The starting design is a helical minibinder of 88 residues directed at RsfS, the bacterial ribosomal silencing factor. It lays helix 1 across the target's strands and rests helix 3 against a helical stretch beside them.

Target sequence: MVTKEKTKNRDMLEKIITYANEKKPDLIKIMNVGKITSLTDYFVIIKGSSNIHLRSIADNIKKKMKENGQNVWHMEGYENAKWILMDYVDIVIHIFDEETYYYYDIESLWGNAEVETLKTGE

Starting binder: PSEDLETAIRPLVWIIMKIAGMSREEARELAKGLMELAEEYAGDDPELEPKLWKAVMKAAKDLIDNLDESPETPEEFVEKVREYIKEQ

Structure prediction before any mutation:
Amino acid sequence: MVTKEKTKNRDMLEKIITYANEKKPDLIKIMNVGKITSLTDYFVIIKGSSNIHLRSIADNIKKKMKENGQNVWHMEGYENAKWILMDYVDIVIHIFDEETYYYYDIESLWGNAEVETLKTGE
Amino acid sequence: PSEDLETAIRPLVWIIMKIAGMSREEARELAKGLMELAEEYAGDDPELEPKLWKAVMKAAKDLIDNLDESPETPEEFVEKVREYIKEQ
């Protein structure tokens, strides 16, 4: 039986993925962390290129989510644009440039989380 | 190249606040200490620093996951991470 919270998170997740993909990131990964931390249910990991590209991804997500009634709760790193964090409470989005993505390697820190990889070249 | 450290670590500070239950100031100090530890081990080798950062962060997370309570002071926690890495 699917709860309202589970369905709401799935809807938000799909919208975030759609909006991120409009800016053609190199990679999107979804990590289900809800069973291994109480802080959030999902991490969405996005790899982009330049600082301008990262900001455009973040801007598009923020704008489109707001148009759907979902305001970002907290955001960090937007001006530096090497690692942008967007906190939507039950979903936390991480947008990295190439170097920073491999440097912090967020996926390995929650290595027992279920991971889904979405972005391909084809 | 290296950016303004305070600005560059803001998302890391958020993560530390959330997973370790620290105040923002404590999490900032811990993040800075962990970055300094990785740089210390890397010396002047820019290709080595990312590998050491990964080890430092993995050690820090392992220690947090195995604690019943919030970490001690940031300085004491950095020293625990240092000792943890030596045991690897």

All structures here are computed, and each mutation's effect is inferred from a prediction, not measured.

On binder helix 1, Pro11, Leu12 and Ile15 gather around target Trp83, while Trp14 lies on target His74 and Leu85. On helix 3, Pro50 and Trp53 meet target Tyr103, and Met57 and Lys61 reach target Leu109. Each variant is made from, and compared with, the incumbent, meaning the best design so far.

On this prediction, p.Met57Phe would make binding about the same. Methionine and phenylalanine both rest against target Leu109 from helix 3, so this contact appears to accept either a flexible or an aromatic hydrophobic group. The starting design remains the incumbent.

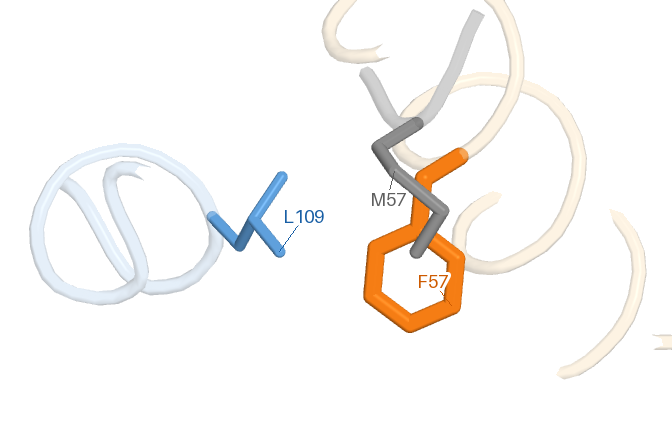
The p.Met57Phe site beside target Leu109, with the old side chain gray, the new one orange and target residues blue. Each close-up shows one of several predicted models, with close polar atoms joined by dashes; some don't hold up in repeat predictions, and the text doesn't count them.

With p.Arg10Lys, the binder's predicted affinity holds steady. Arginine on helix 1 leans on target Glu76, whereas lysine only grazes it. The positive charge survives, which may be enough beside this acidic residue.

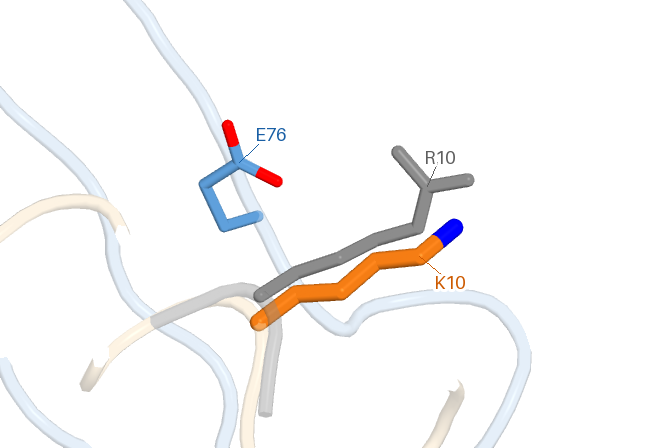
The p.Arg10Lys site with target Glu76.

It seems that p.Lys61Val, placed in the incumbent, is inconsequential for modelled binding. Valine keeps the helix 3 contact with target Trp110 but gives up lysine's packing and backbone hydrogen bond with target Leu109. New contacts may compensate, including a salt bridge from binder Lys18 to target Asp87.

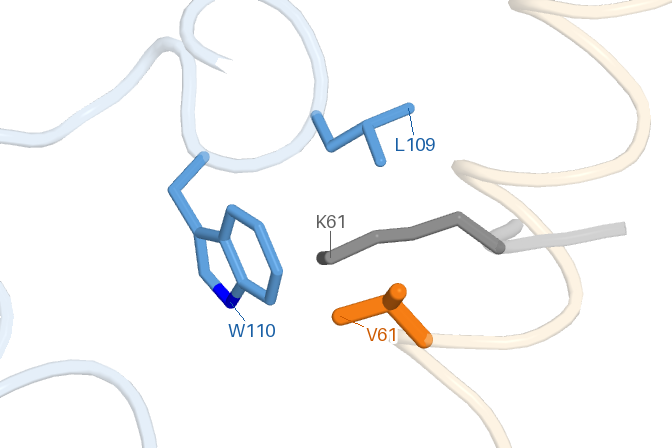
The p.Lys61Val site with target Leu109 and Trp110.

For p.Thr7Ser, the computed effect on binding is neutral. Without threonine's methyl group, this helix 1 residue only brushes target Asn80, suggesting that the original packing there contributes little. Binder Trp14 picks up a contact with target Glu76.

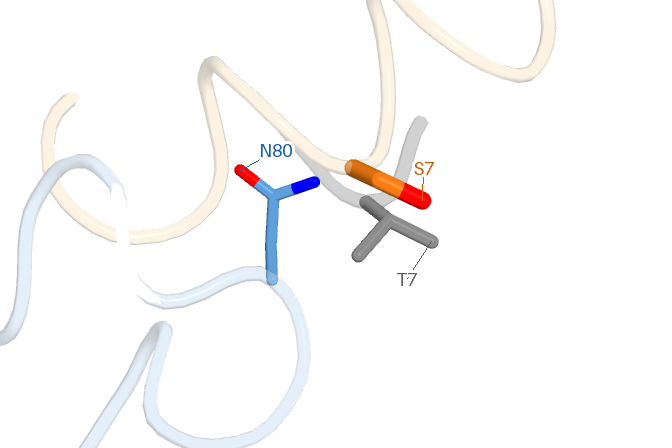
The p.Thr7Ser site with target Asn80.

As predicted, p.Arg10Ala would make binding weaker. The variant cannot be placed reliably on the target, so its contacts are unknown. Since lysine is tolerated, a long, positive side chain near target Glu76 is plausibly what alanine lacks.

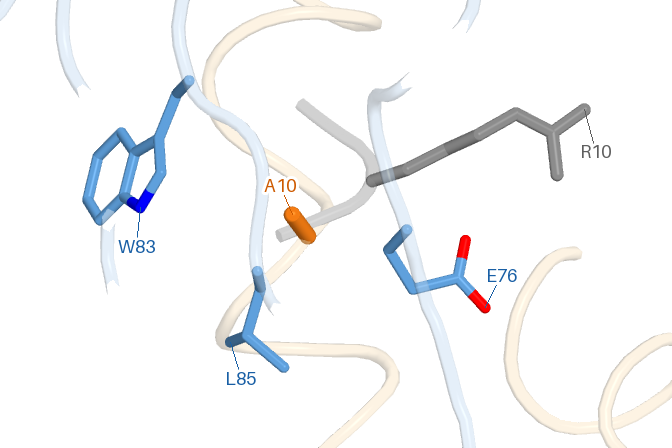
The p.Arg10Ala site with target Glu76, Trp83 and Leu85.

When p.Leu12Tyr modifies the binder, its expected affinity falls. Leucine on helix 1 sits against target Trp83, and with tyrosine the docking becomes uncertain. A larger ring with a polar tip may fit poorly beside the indole.

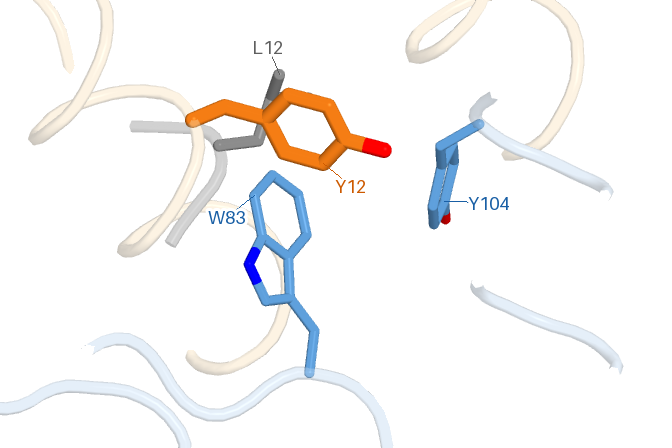
The p.Leu12Tyr site with target Trp83 and Tyr104.

Placed in the incumbent, p.Leu12Pro seems to matter little for predicted binding. Proline often distorts helices, but here it keeps the nonpolar contact with target Trp83 as the binder shifts. Binder Trp14 gains a hydrogen bond to target Asp87, while helix 3 loses interactions, including Lys54's salt bridge to target Asp105. These changes may offset each other.

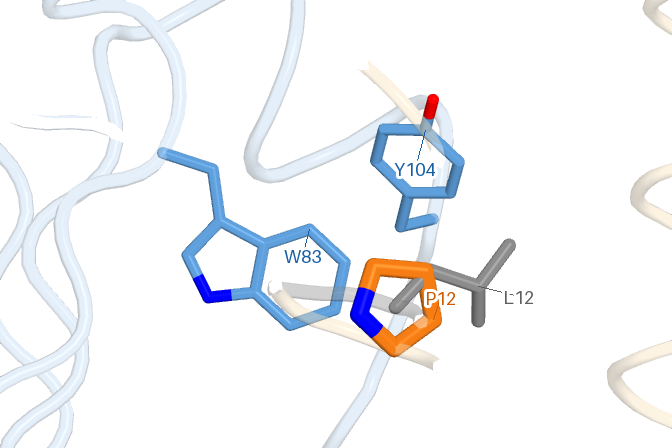
The p.Leu12Pro site with target Trp83 and Tyr104.

For p.Leu12Lys, the predicted effect is strongly unfavorable for binding. No dependable arrangement of the complex emerges. A likely reason is the cost of burying a charge where leucine covers target Trp83.

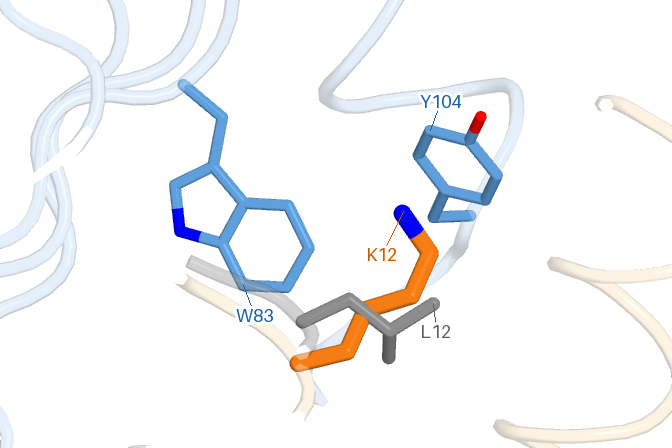
The p.Leu12Lys site with target Trp83 and Tyr104.

On this prediction, p.Lys54Gly would leave binding much as it is. Lysine on helix 3 forms a salt bridge with target Asp105, whereas glycine makes no lasting target contact. The ion pair appears dispensable, although binder Trp14 also gains a contact with target Leu39.

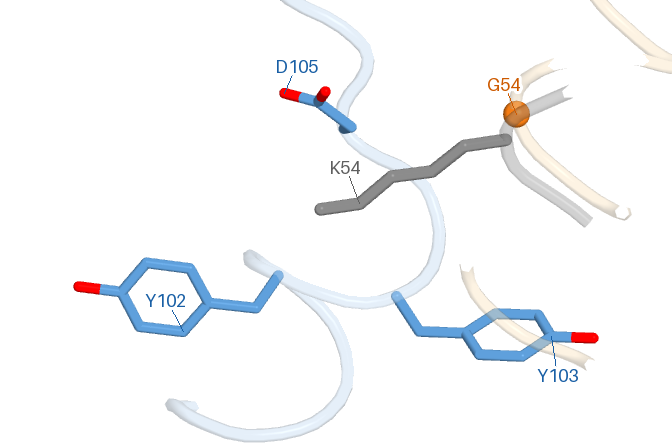
The p.Lys54Gly site with target Tyr102, Tyr103 and Asp105.

Through p.Leu12His, the binder's computed affinity drops. Its position on the target is again unresolved. Histidine, tyrosine and lysine all bring polar groups to a site facing target Trp83, while leucine and proline do not, suggesting a preference for compact, nonpolar side chains.

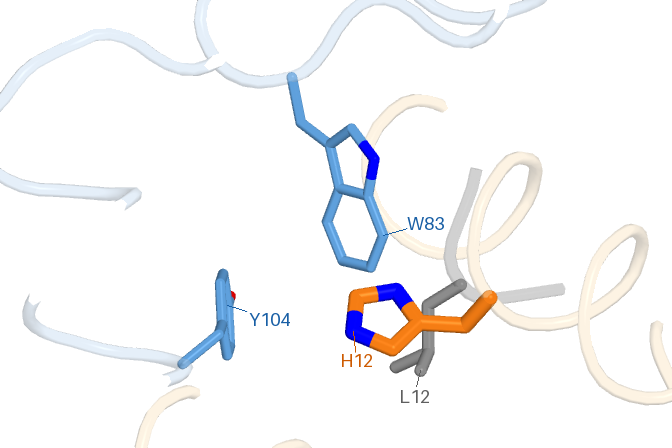
The p.Leu12His site with target Trp83 and Tyr104.

It seems that p.Pro50Gly is unfavorable to predicted binding. Proline's ring lies against target Tyr103, and the glycine variant has no well-defined placement. Glycine removes that packing surface and may also loosen helix 3, but the two effects cannot be separated.

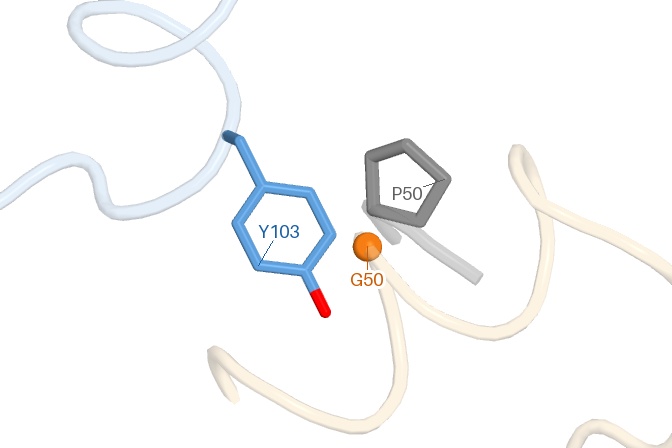
The p.Pro50Gly site with target Tyr103.

For p.Thr7Gln, the computed effect is favorable for binding, and this variant becomes the incumbent. Glutamine only skims target Asn80, where threonine packs, and binder Trp14 gains a contact with target Glu76. Serine produces the same changes without benefit, so the contacts do not explain the gain.

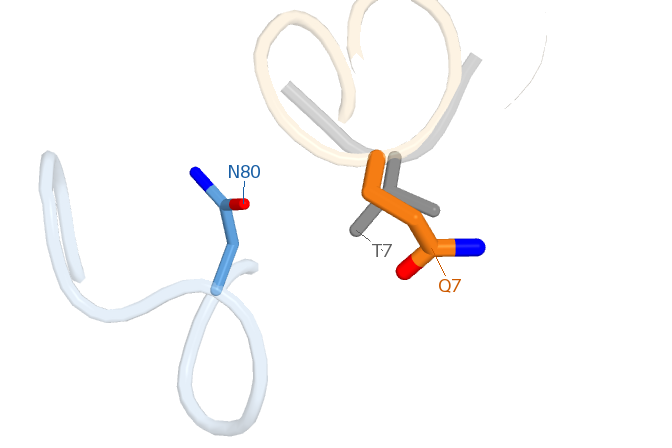
The p.Thr7Gln site with target Asn80.

Added to Gln7, p.Lys54Val would make predicted binding no different. The incumbent's lysine rests on target Asp105, while valine makes only glancing contact with that residue and its neighbors. Binder Lys58 now meets target Ser108, but binder Ile15 leaves target His94 and binder Glu49 loses a hydrogen bond to target Tyr103. Lys54 is retained.

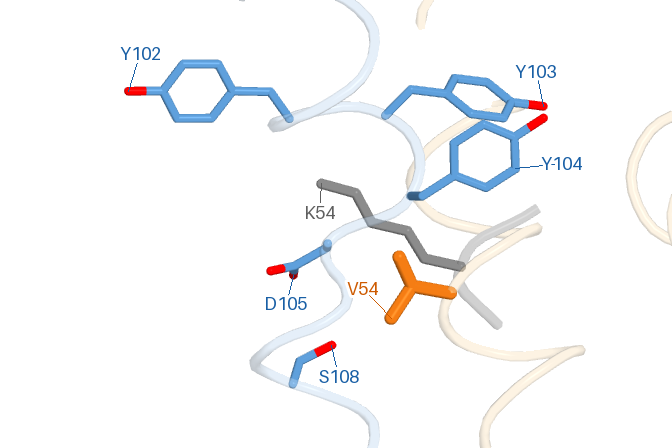
The p.Lys54Val site with target Tyr102, Tyr103, Tyr104, Asp105 and Ser108.

With p.Ala8Asn, the binder's modelled affinity stays level. Alanine on helix 1 scarcely reaches target Asn80 and Tyr104, whereas asparagine hydrogen-bonds to Asn80. That bond may only repay the cost of taking the amides out of water, and the mutation is not kept.

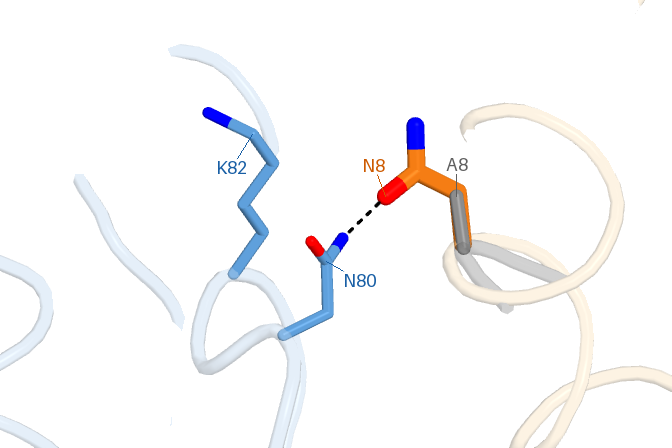
The p.Ala8Asn site with target Asn80 and Lys82.

In the incumbent, p.Ile19Ala appears highly favorable to predicted binding, and it is carried forward with Gln7. Isoleucine lightly touches target Leu39 and Trp110, and alanine is similarly marginal against target Thr37 and Leu39. The binder as a whole moves, however. Its Asp4 gains a salt bridge to target Lys82 and a backbone hydrogen bond with target Tyr104, while its Pro11, Leu12 and Trp14 part from target Gly77, Trp83 and Glu76, respectively. The smaller side chain may let helix 1 settle into a better position.

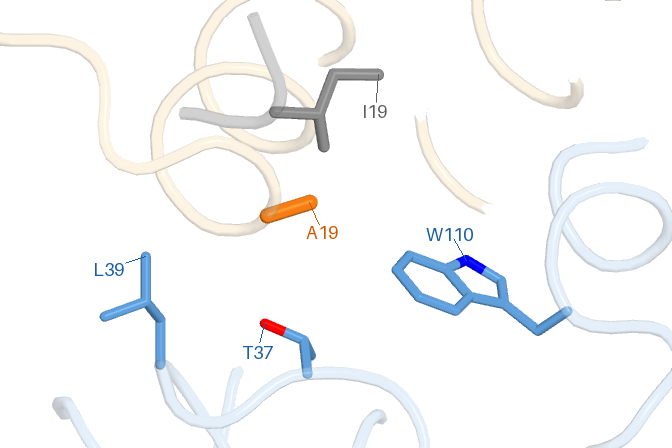
The p.Ile19Ala site with target Thr37, Leu39 and Trp110.

For p.Lys61Ala, the expected effect is very unfavorable for binding, so Lys61 stays. In this incumbent, lysine only grazes target Ser108 and Leu109, and alanine holds no steady contact, a local change too small to explain the result. The binder shifts and Asp4 loses its links to target Lys82 and Tyr104, while binder Arg24 and Lys54 form salt bridges to target Glu76 and Asp105. Valine is tolerated in the starting design, so the penalty may reflect alanine's small size or the newer binding position more than the lost charge.

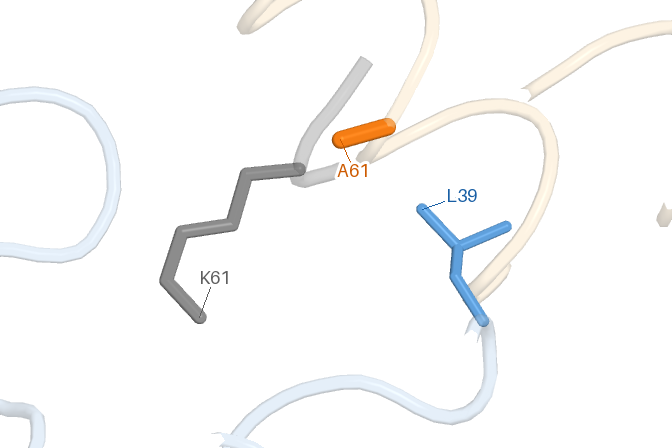
The p.Lys61Ala site with target Leu39, the old binder overlaid on the new pose.

On this prediction, p.Pro11Asn would make binding much stronger, and the variant becomes the incumbent. Proline contacts target Glu76, Trp83 and Leu85. Asparagine keeps the latter two and adds a hydrogen bond to the backbone of Trp83. Binder Asp4 and Gln7 gain hydrogen bonds to target Asn80 and Glu76, respectively, although binder Arg10 no longer packs against Glu76. The amide probably suits an available backbone group on the target strand, and removing proline may also relax helix 1.

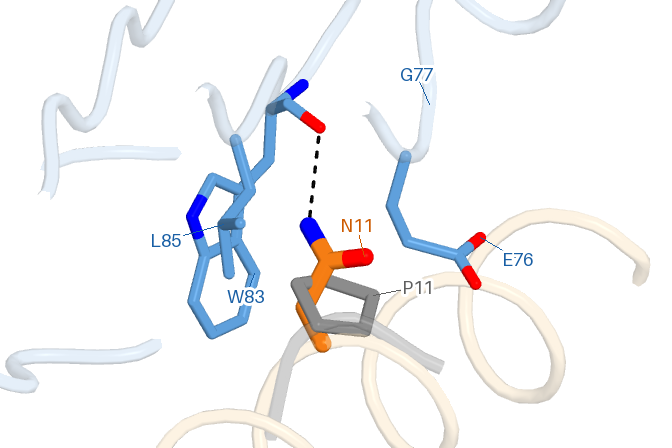
The p.Pro11Asn site with target Glu76, Gly77, Trp83 and Leu85.

The best design overall combines p.Thr7Gln, p.Pro11Asn and p.Ile19Ala. It is predicted to bind far better than the start, with a confidently modelled interface.

Final binder: PSEDLEQAIRNLVWIIMKAAGMSREEARELAKGLMELAEEYAGDDPELEPKLWKAVMKAAKDLIDNLDESPETPEEFVEKVREYIKEQ

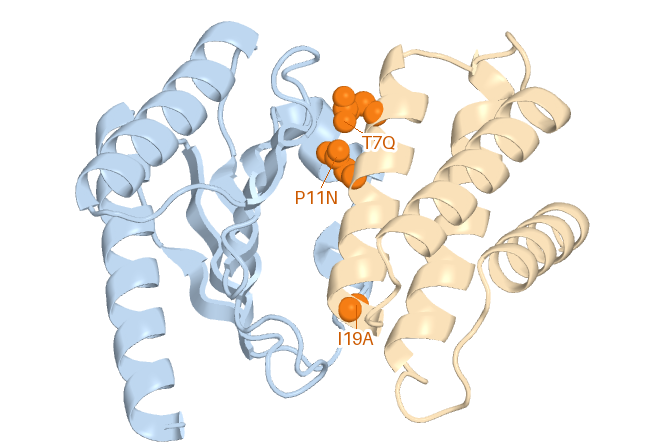
The final complex, with the target pale blue, the binder pale orange and the side chains that differ from the start as orange spheres.

The predictions favor a binder whose helix 1 carries most of the interface, beginning with polar side chains. Binder Asp4 pairs with target Lys82, Gln7 and a positive residue at position 10 address target Glu76, and Asn11 bonds to the backbone of target Trp83. Farther along, binder Trp14 and Ile15 supply hydrophobic bulk over the strands around target Leu85 and Trp83, and Lys18 pairs with target Asp87. Small alanine is preferred to isoleucine at binder position 19, beside target Thr37 and Trp110. Helix 3 adds largely nonpolar support, with Pro50 on target Tyr103, Trp53 on target Trp83 and Tyr104, and Met57 and Ile64 on target Leu109.

The predictions disfavor alanine at binder position 10, glycine at 50, and charged or polar aromatic residues at 12, all tested in the starting design, as well as alanine at 61 once Ala19 is present. They are largely indifferent to the salt bridge from position 54 and to an added hydrogen bond from position 8, so a polar contact is best judged together with how the whole binder sits.